Nanobody mutants against ArdA

Target, the antirestriction protein ArdA from Bifidobacterium: MPSSQSTVASLRLVPYEIRVYVANLAAYNAGMMRGDWITLPVSQTDLDDFLDEHVYQWHGADDEYAIHDYEQDGLLARLDWKVYEYQDLDELNALATLAKERLTTDEDWDRLGLAIDYCLPGSADAVTLCNAILQLDDVAYSPYDLPDNVTVENTPDREERYGYDKINRDPDVRRAILDGGLDCYFDFAKYGRDDVASGYVELGDYGWLDCSQPVPDADKYSRYEVLDAAGLG

Starting nanobody, numbered sequentially along the chain: QVQLAESGGGLVQPGGSLRLSCSASGGTDDIYLMGWYRQAPGKQRELVASIMLGIMGVTNYADSVKGRFTISRDNVEKRVYLEMNNLKPEDTAVYYCNAQDPDDEYWGQGTQVTVSS

In silico complex, binder last:
């Protein structure tokens, strides 16, 4: 059951959305609350209007904001990523915008997750994440090429799925093991495990990362270039 | 209706320490900010410290107490604490718990803190 506030329904965010509480910093420092929630992405005009109407213009104080709350849902939950108090709202809006535009399939999300875990510096900021999204096609990711009877649902062990992929990609081995009816005797997880254990690949749900290939440059695009790519200014 | 109950005040010598506690009850689900204000005789009520109850737990302190006072929270119990260290005579005041939801502001009845040799 929701809390005693049943009239305010808790809506799940779609995967690319970021929902934050934006507070007037001067008001907060004075012990007062002036601010509101916003769900990103929005247009630059809508962001400016939100700030002017709900956050800024408090008793003639300087127009400064801080982020004082967020929902652990949508993009933040999907990426296991946290918003900081002085996080730039324009950068968050760009991140949500690019996620909406570029992450349209399960493979896109899987590819991004692997890039974050294995290709980016350990303290990736919003601009670095935007860089990863903009360069997603340069991440050395290959979707699994699985036999027709092998799915993520019936074969949940990633090493086993990768083992099937390795066999299915090699016509001679596929013919001997799969077509020859020997698959019930074969340890697919063990067959795939060497590459993972050796650090040659990292496994996602829908494909694998080739660790022998160059990683995208996490600093290729500046903040300005990231905002421009998102259609924001 | 939200009710706030403070405890932990008292008499202490300069340099001493006290811990204030405030619990909120009665319709507390929307409370997102809690804190402490104080009022010395002849002076206006002033913010001492506040803490957001959301995930980020952002704190705010008056300049006069930074480094000496620490606010903390228990979101499950809707309770906040103020650890007051290195107390000075100028900290003498009635300390009031404050809580805010989107629509309303709530006040406790206050607890006296006296710092005197």
């Amino acid at each position: 059951m929701p809390s005693s506030q049943s009239t305010v329904a808790s809506l799940r965010l779609v995967p690319y959305e970021i929902r934050v509480y934006v507070a007037n910093l001067a008001a907060y420092n004075a012990g007062m609350m002036r601010g509101d929630w916003i769900t990103l992405p929005v247009s630059q005009t809508d962001l400016d209007d939100f700030l002017d109407e709900h956050v800024y213009q408090w008793h003639g104080a300087d127009d400064e904001y801080a982020i004082h709350d967020y929902e652990q849902d949508g993009l933040l939950a999907r990426l296991d990523w946290k918003v900081y108090e002085y996080q730039d709202l324009d950068e968050l809006n760009a991140l949500a915008t690019l996620a909406k535009e570029r992450l349209t399939t399960d493979e896109d999300w899987d590819r991004l997750g692997l890039a974050i875990d294995y290709c980016l510096p350990g303290s990736a900021d919003a601009v670095t994440l935007c860089n990863a999204i903009l360069q997603l096609d340069d991440v050395a990711y290959s979707p699994y090429d699985l036999p027709d009877n092998v799915t993520v649902e019936n074969t949940p062990d990633r090493e086993e799925r990768y083992g099937y992929d390795k066999i299915n990609r090699d016509p001679d081995v596929r013919r001997a093991i799969l077509d020859g009816g020997l698959d019930c005797y074969f340890d697919f997880a063990k067959y795939g495990r060497d590459d993972v254990a050796s650090g040659y690949v990292e496994l996602g749900d829908y494909g694998w990362l080739d660790c022998s290939q160059p990683v995208p440059d996490a600093d290729k695009y500046s903040r300005y270039e990231v905002l421009d790519a998102a259609g924001l200014g | 209706q939200v009710q706030l109950a403070e405890s932990g005040g008292g008499l202490v010598q300069p340099g001493g320490s006290l811990r204030l506690s405030c619990s909120a009850s009665g319709g507390t689900d929307d409370i997102y900010l809690m804190g402490w204000y104080r009022q010395a005789p002849g002076k206006q009520r002033e913010l001492v410290a506040s803490i957001m109850l959301g995930i980020m737990g952002v704190t705010n302190y008056a300049d006069s107490v930074k480094g000496r006072f620490t606010i903390s929270r228990d979101n499950v119990e809707k309770r906040v604490y103020l650890e007051m260290n290195n107390l000075k005579p100028e900290d003498t005041a009635v300390y009031y718990c404050n809580a805010q939801d989107p629509d309303d502001e709530y006040w406790g009845q206050g607890t006296q803190v006296t710092v005197s040799s």

All structures and outcomes here are computed predictions, and none comes from an experiment.

Mutant 1. L33I changes a CDR1 leucine that rests against the target's Met33. The mutation is predicted to be neutral, and the starting nanobody remains the template, the best design so far and the one from which each mutant is made. Ile33 keeps the Met33 contact, which suggests that either branching pattern supplies enough nonpolar surface here.

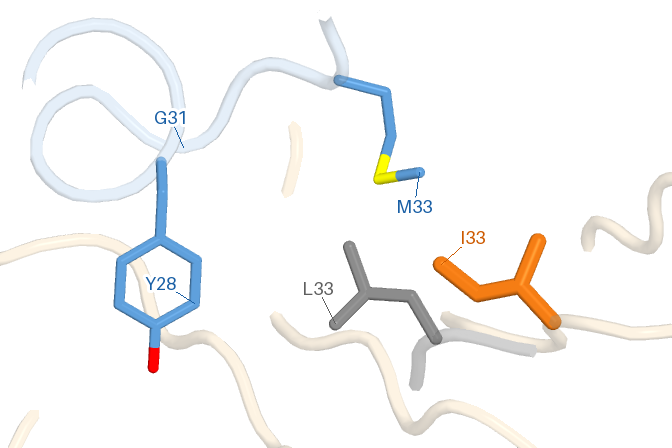
L33I beside target Tyr28, Gly31 and Met33, with the old side chain in gray, the new one in orange and the target's residues in blue. These views use one predicted model apiece and draw its polar contacts as dashes; the text follows the consensus of the predictions, so the two can differ.

Mutant 2. D29Y and M56I are made together. Asp29 in CDR1 touches target Ser3, while Met56 in CDR2 lies among target Ile67, His68, Asp69, Tyr70, Tyr84 and Glu85. The mutant is a poorer predicted binder and is set aside. It has no reliable modelled position on the target, so its contacts cannot be read. Position 56 is the likelier cause, since a shorter, beta-branched isoleucine may fit badly where a flexible methionine sits, but the two mutations are not separated.

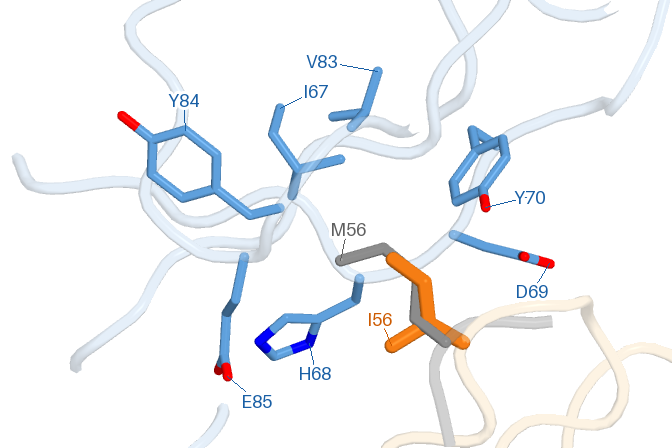
M56I with target Ile67, His68, Asp69, Tyr70, Val83, Tyr84 and Glu85.

Mutant 3. I55V is paired with Q100F. Ile55 in CDR2 leans on target Tyr70 and hydrogen-bonds through its backbone to Asp69, and Gln100 in CDR3 hydrogen-bonds to the backbone of target Gly31. Predicted binding is about the same, and the template stands. Val55 keeps both interactions, Phe100 finds no lasting partner, and the binder's Met56 gains a backbone hydrogen bond to target Asp69. Either the glutamine's bond is dispensable in this design or the changes in CDR2 offset its loss.

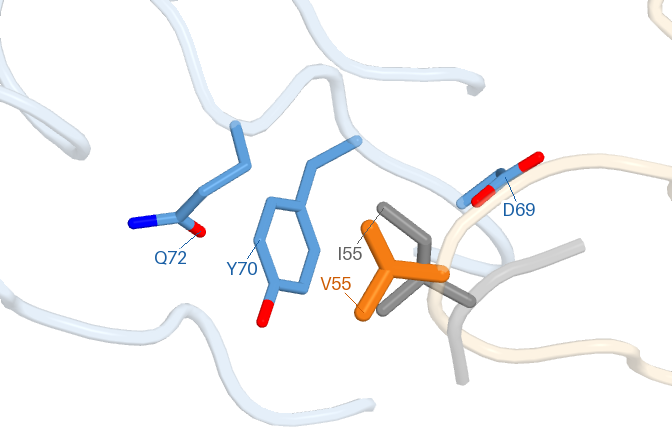
I55V with target Asp69, Tyr70 and Gln72.

Mutant 4. M56F puts an aromatic ring in place of the methionine that contacts the target's Ile67 to Tyr70 strand and its loop residues Tyr84 and Glu85. The predicted effect is strongly negative, and Met56 stays. The nanobody can no longer be placed on the target with confidence, this time after a single mutation. Hydrophobicity alone appears insufficient, and the site probably needs a slender chain that can bend between strand and loop.

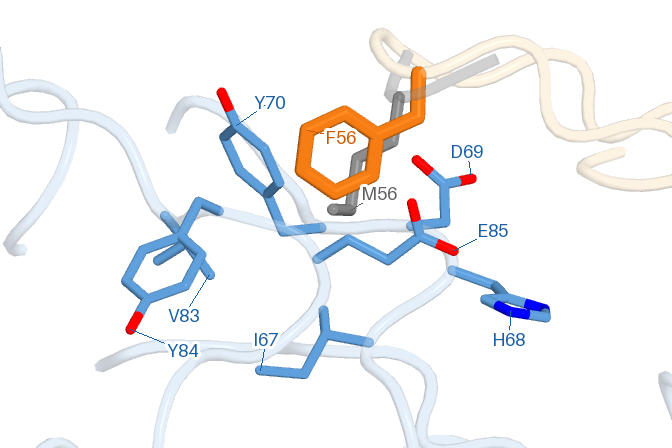
M56F with target Ile67, His68, Asp69, Tyr70, Val83, Tyr84 and Glu85.

Mutant 5. I55V returns, now with P102M. Ile55 contacts target Asp69 and Tyr70, whereas Pro102 in CDR3 has no consistent contact with the target. This mutant is a better predicted binder and becomes the template. Val55 preserves the contacts of the isoleucine and Met102 reaches target Trp37, although framework Leu47 loses touch with target Gly31. The new methionine-aromatic contact is a plausible source of the gain, as is freeing CDR3 from a proline, but P102M is not tested alone.

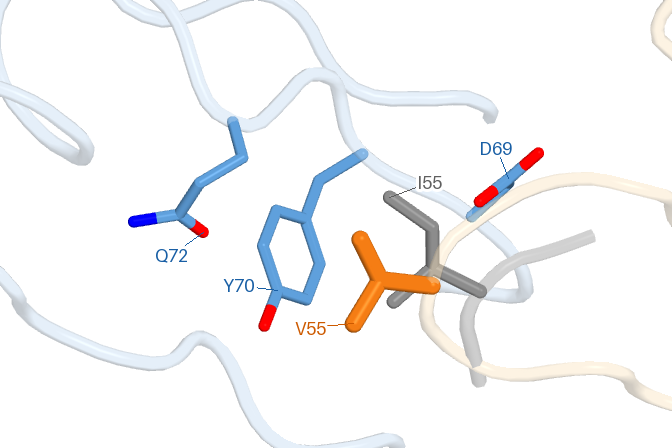
I55V near target Asp69, Tyr70 and Gln72.

Mutant 6. S50I and E105Q alter a CDR2 serine that only grazes target Met33 and a CDR3 glutamate with no stable target partner. Predicted binding is stronger, and both mutations enter the template. Ile50 sits against target Tyr28 and Gly31, and Gln105 against Met32. The binder's Leu47 regains target Gly31, and its Gln100 hydrogen-bonds to the backbones of target Gly31 and Met33. A larger nonpolar residue at 50 may fill a gap where the target helix runs into a loop, and removing the charge at 105 may ease the approach to an acidic protein. Their separate shares are unknown.

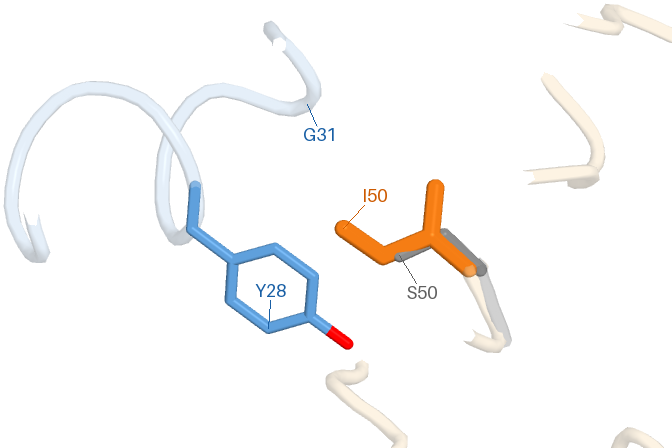
S50I with target Tyr28 and Gly31, the old binder superimposed on the new pose.

Mutant 7. V55L and M56N change neighbors in CDR2. In the current template Val55 contacts target Asp69, Tyr70 and Gln72, and Met56 still spans the target strand and the Tyr84 loop. The pair is predicted to be strongly deleterious and is dropped. No dependable bound arrangement emerges. A short, polar asparagine is unlikely to reproduce the packing of methionine, in line with the other replacements at 56, though Leu55 may add to the damage.

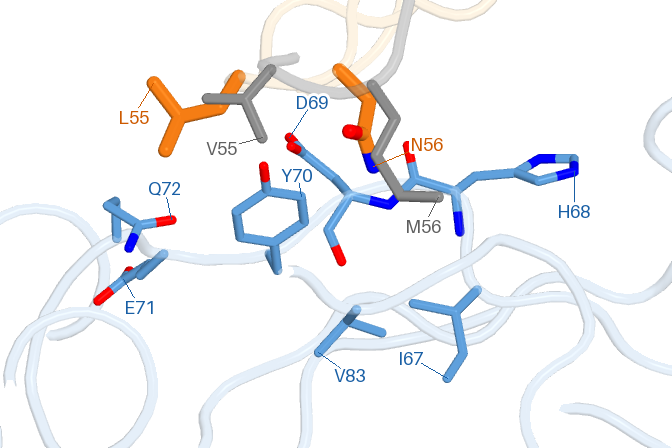
M56N and V55L with target Ile67, His68, Asp69, Tyr70, Glu71, Gln72 and Val83.

Mutant 8. D101W replaces a CDR3 aspartate that is in marginal contact with target Met33. The predicted effect is neutral, so the template keeps Asp101. The tryptophan only brushes target Ser4 and Met33, and the binder's Met102 loses the contact it has in the template with target Asp36. Even this large ring finds little to lie against, suggesting that position 101 is peripheral.

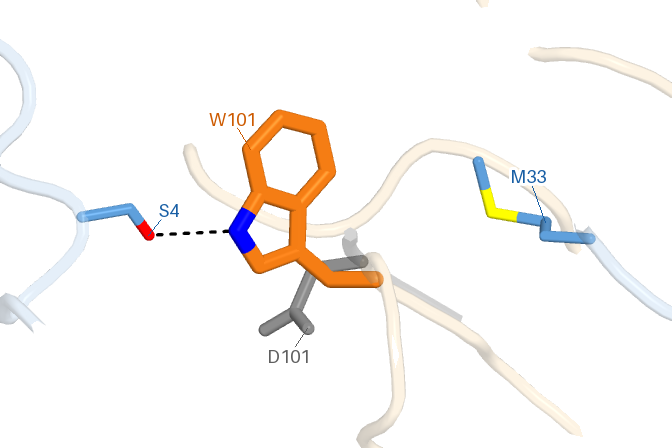
D101W with target Ser4 and Met33.

Mutant 9. I50D is combined with V55A. Ile50 covers target Tyr28 and Gly31, and the Val55 side chain meets target Tyr70 and Gln72. Predicted binding is much weaker, and neither mutation is kept. Asp50 gives up both contacts and just skims target Met33. Ala55 holds on to target Asp69 and Tyr70 but not Gln72, and Met102 loses target Asp36. Placing a charge where a nonpolar side chain lies against the Tyr28 ring is probably costly, although the smaller residue at 55 may contribute too.

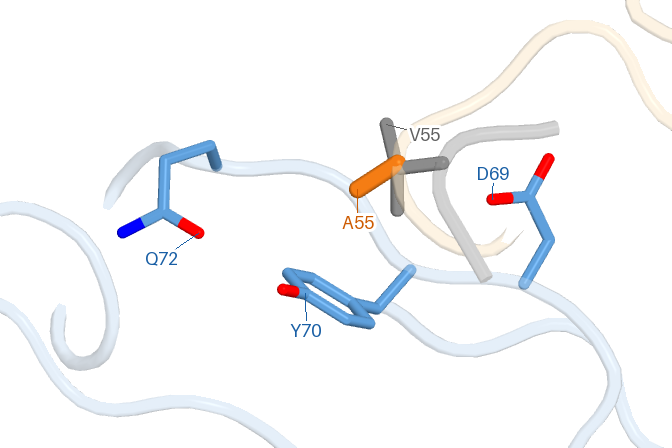
V55A with target Asp69, Tyr70 and Gln72.

Mutant 10. V58Q and T59L lie at the end of CDR2. Val58 makes a backbone hydrogen bond to target Tyr28 and nestles among Tyr28, His68 and Glu85, while Thr59 scarcely reaches Tyr28. The mutant is a much poorer predicted binder, and the template is unchanged. Gln58 retains only His68, the backbone bond to Tyr28 now comes from Leu59, and the binder's Tyr32 picks up target Trp37. A longer, polar glutamine probably cannot fill the space of a compact valine, but an effect of T59L is not excluded.

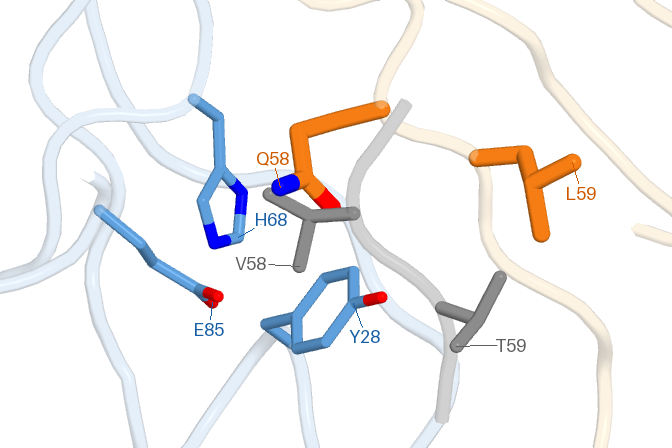
V58Q and T59L with target Tyr28, His68 and Glu85.

Mutant 11. D30A accompanies I50L. Asp30 in CDR1 touches target Ser4 and hydrogen-bonds to its backbone, and Ile50 lies on target Tyr28 and Gly31. Predicted binding is essentially unchanged, and the mutant is not carried forward. Leu50 keeps both partners, while Ala30 has no persistent one. Also lost are the contacts of Leu47 with target Gly31 and Gln105 with target Met32, and the bond from framework Asn60 to the backbone of target Asn29. Position 50 seems to accept either aliphatic side chain, and the lost contacts appear to matter little in this setting.

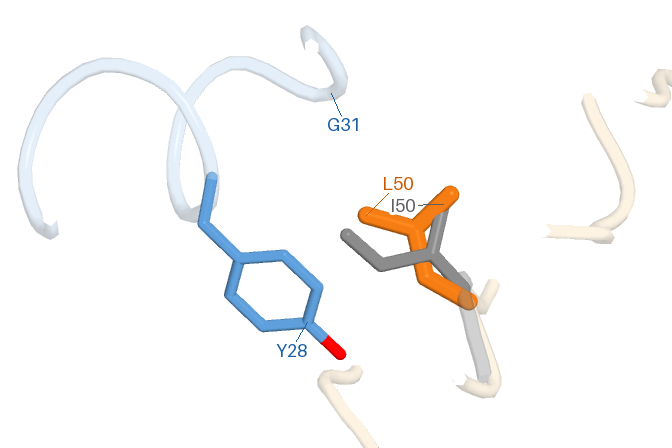
I50L with target Tyr28 and Gly31.

Mutant 12. V55A, now alone, trims the valine that contacts target Asp69, Tyr70 and Gln72. The mutation is predicted to be deleterious, and Val55 stays. Ala55 retains the backbone bond to Asp69 and still touches Tyr70, but falls short of Gln72. Because the backbone bond survives, the cost probably comes from reduced side-chain packing. The drop is smaller than in mutant 9, implying that I50D adds a penalty of its own there.

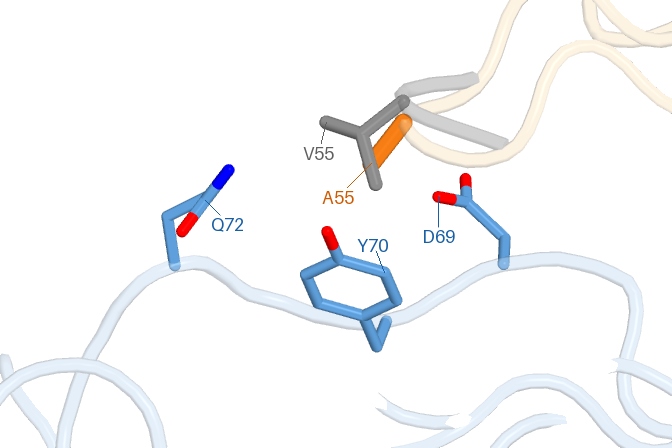
V55A near target Asp69, Tyr70 and Gln72.

Mutant 13. G54S adds a small polar side chain to a CDR2 glycine that lightly touches target Asp69. It is predicted to be neutral, and the template keeps Gly54. Ser54 rests on Asp69 and hydrogen-bonds to the backbone of target His68, and Asn60 gains a bond to target Asn29. Meanwhile Val55, Gln100 and Met102 lose their packing against target Gln72, Met33 and Asp36, respectively. The gains and losses may simply cancel.

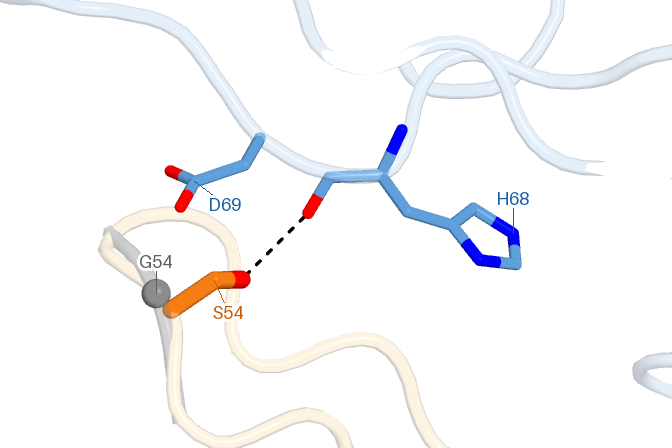
G54S with target His68 and Asp69.

Mutant 14. Y32G removes a CDR1 aromatic side chain that lies against target Met33. The predicted effect is positive, and this mutant is the new template. Gly32 hardly touches Met33, while the binder's Asn60 gains a backbone hydrogen bond to target Tyr28. The local contacts do not explain the improvement. Possibly the loss of bulk, or the flexibility of glycine, lets the nanobody settle better against the target helix.

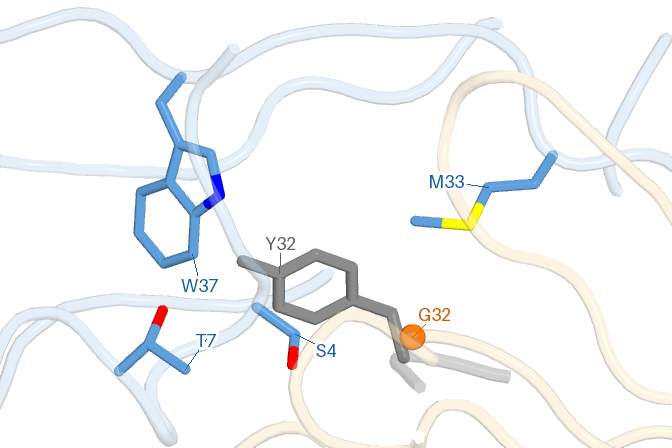
Y32G with target Ser4, Thr7, Met33 and Trp37.

Mutant 15. G54K places a long, positively charged side chain at the glycine that grazes target Asp69. Predicted binding is far weaker, and the mutation is discarded. Lys54 lies against Asp69 without forming a salt bridge, and Met102 gains a contact with target Tyr21. These additions do not account for the loss. Since serine is tolerated, a long side chain may crowd the CDR2 turn or partly bury an unpaired charge.

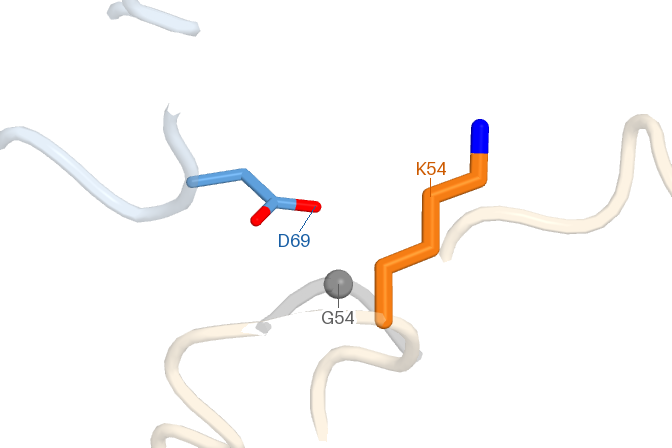
G54K with target Asp69.

Mutant 16. D29Y is made with G54R. In this template Asp29 has no regular target contact, and Gly54 sits just within reach of target Asp69. The mutant is a poorer predicted binder, so the template holds. Tyr29 likewise finds no steady partner. Arg54 contacts target Trp37 and Asp69 and forms salt bridges with Asp69 and Glu71, and Gln100 gains target Met32, but Thr59 and Asn60 both lose their backbone bonds to target Tyr28. Accommodating the arginine may pull this segment off the helix, with the salt bridges perhaps softening the loss relative to lysine. A contribution from D29Y cannot be ruled out.

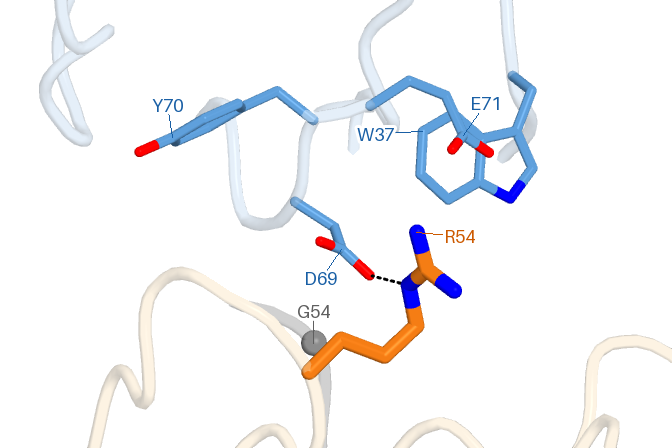
G54R with target Trp37, Asp69, Tyr70 and Glu71.

The best design overall is mutant 14, which carries Y32G, S50I, I55V, P102M and E105Q. It is a far better predicted binder than the starting nanobody, and its interface is modelled with confidence.

Final sequence: QVQLAESGGGLVQPGGSLRLSCSASGGTDDIGLMGWYRQAPGKQRELVAIIMLGVMGVTNYADSVKGRFTISRDNVEKRVYLEMNNLKPEDTAVYYCNAQDMDDQYWGQGTQVTVSS

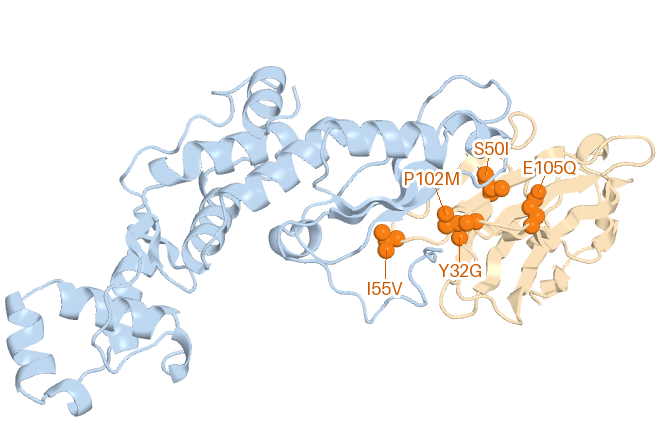
The whole final complex, with the target in pale blue, the binder in pale orange and the side chains that differ from the start as orange spheres.

The predictions favor a binder that holds this target mainly through nonpolar CDR2 side chains of the right shape. Methionine is preferred at 56, between the target's Ile67 to Tyr70 strand and the Tyr84 and Glu85 loop, since every mutant replacing it loses a reliable pose. Position 50 suits isoleucine or leucine against target Tyr28 and Gly31, position 55 suits valine or isoleucine against Tyr70, and position 58 appears to suit a compact valine among Tyr28, His68 and Glu85. The binder's Met52, never varied, adds packing against target Tyr21, Tyr28 and His68.

Around this core, the favored design hydrogen-bonds through its backbone from residue 55 to target Asp69 and from residues 58 to 60 to target Tyr28, while its Tyr37, Asn60 and Gln100 bond to the target backbone at Asn29, Gly31 and Met33. The predictions also favor glycine over tyrosine at 32 and accept leucine or isoleucine at 33. Met102 and Gln105 extend the CDR3 contact, though each enters alongside another mutation.

The predictions argue against branched, aromatic or short polar replacements at 56, aspartate at 50, alanine at 55, and the combination of Gln58 and Leu59. They favor keeping position 54 small, as glycine or serine, because mutants with lysine or arginine there are poorer predicted binders despite the acidic target residues nearby.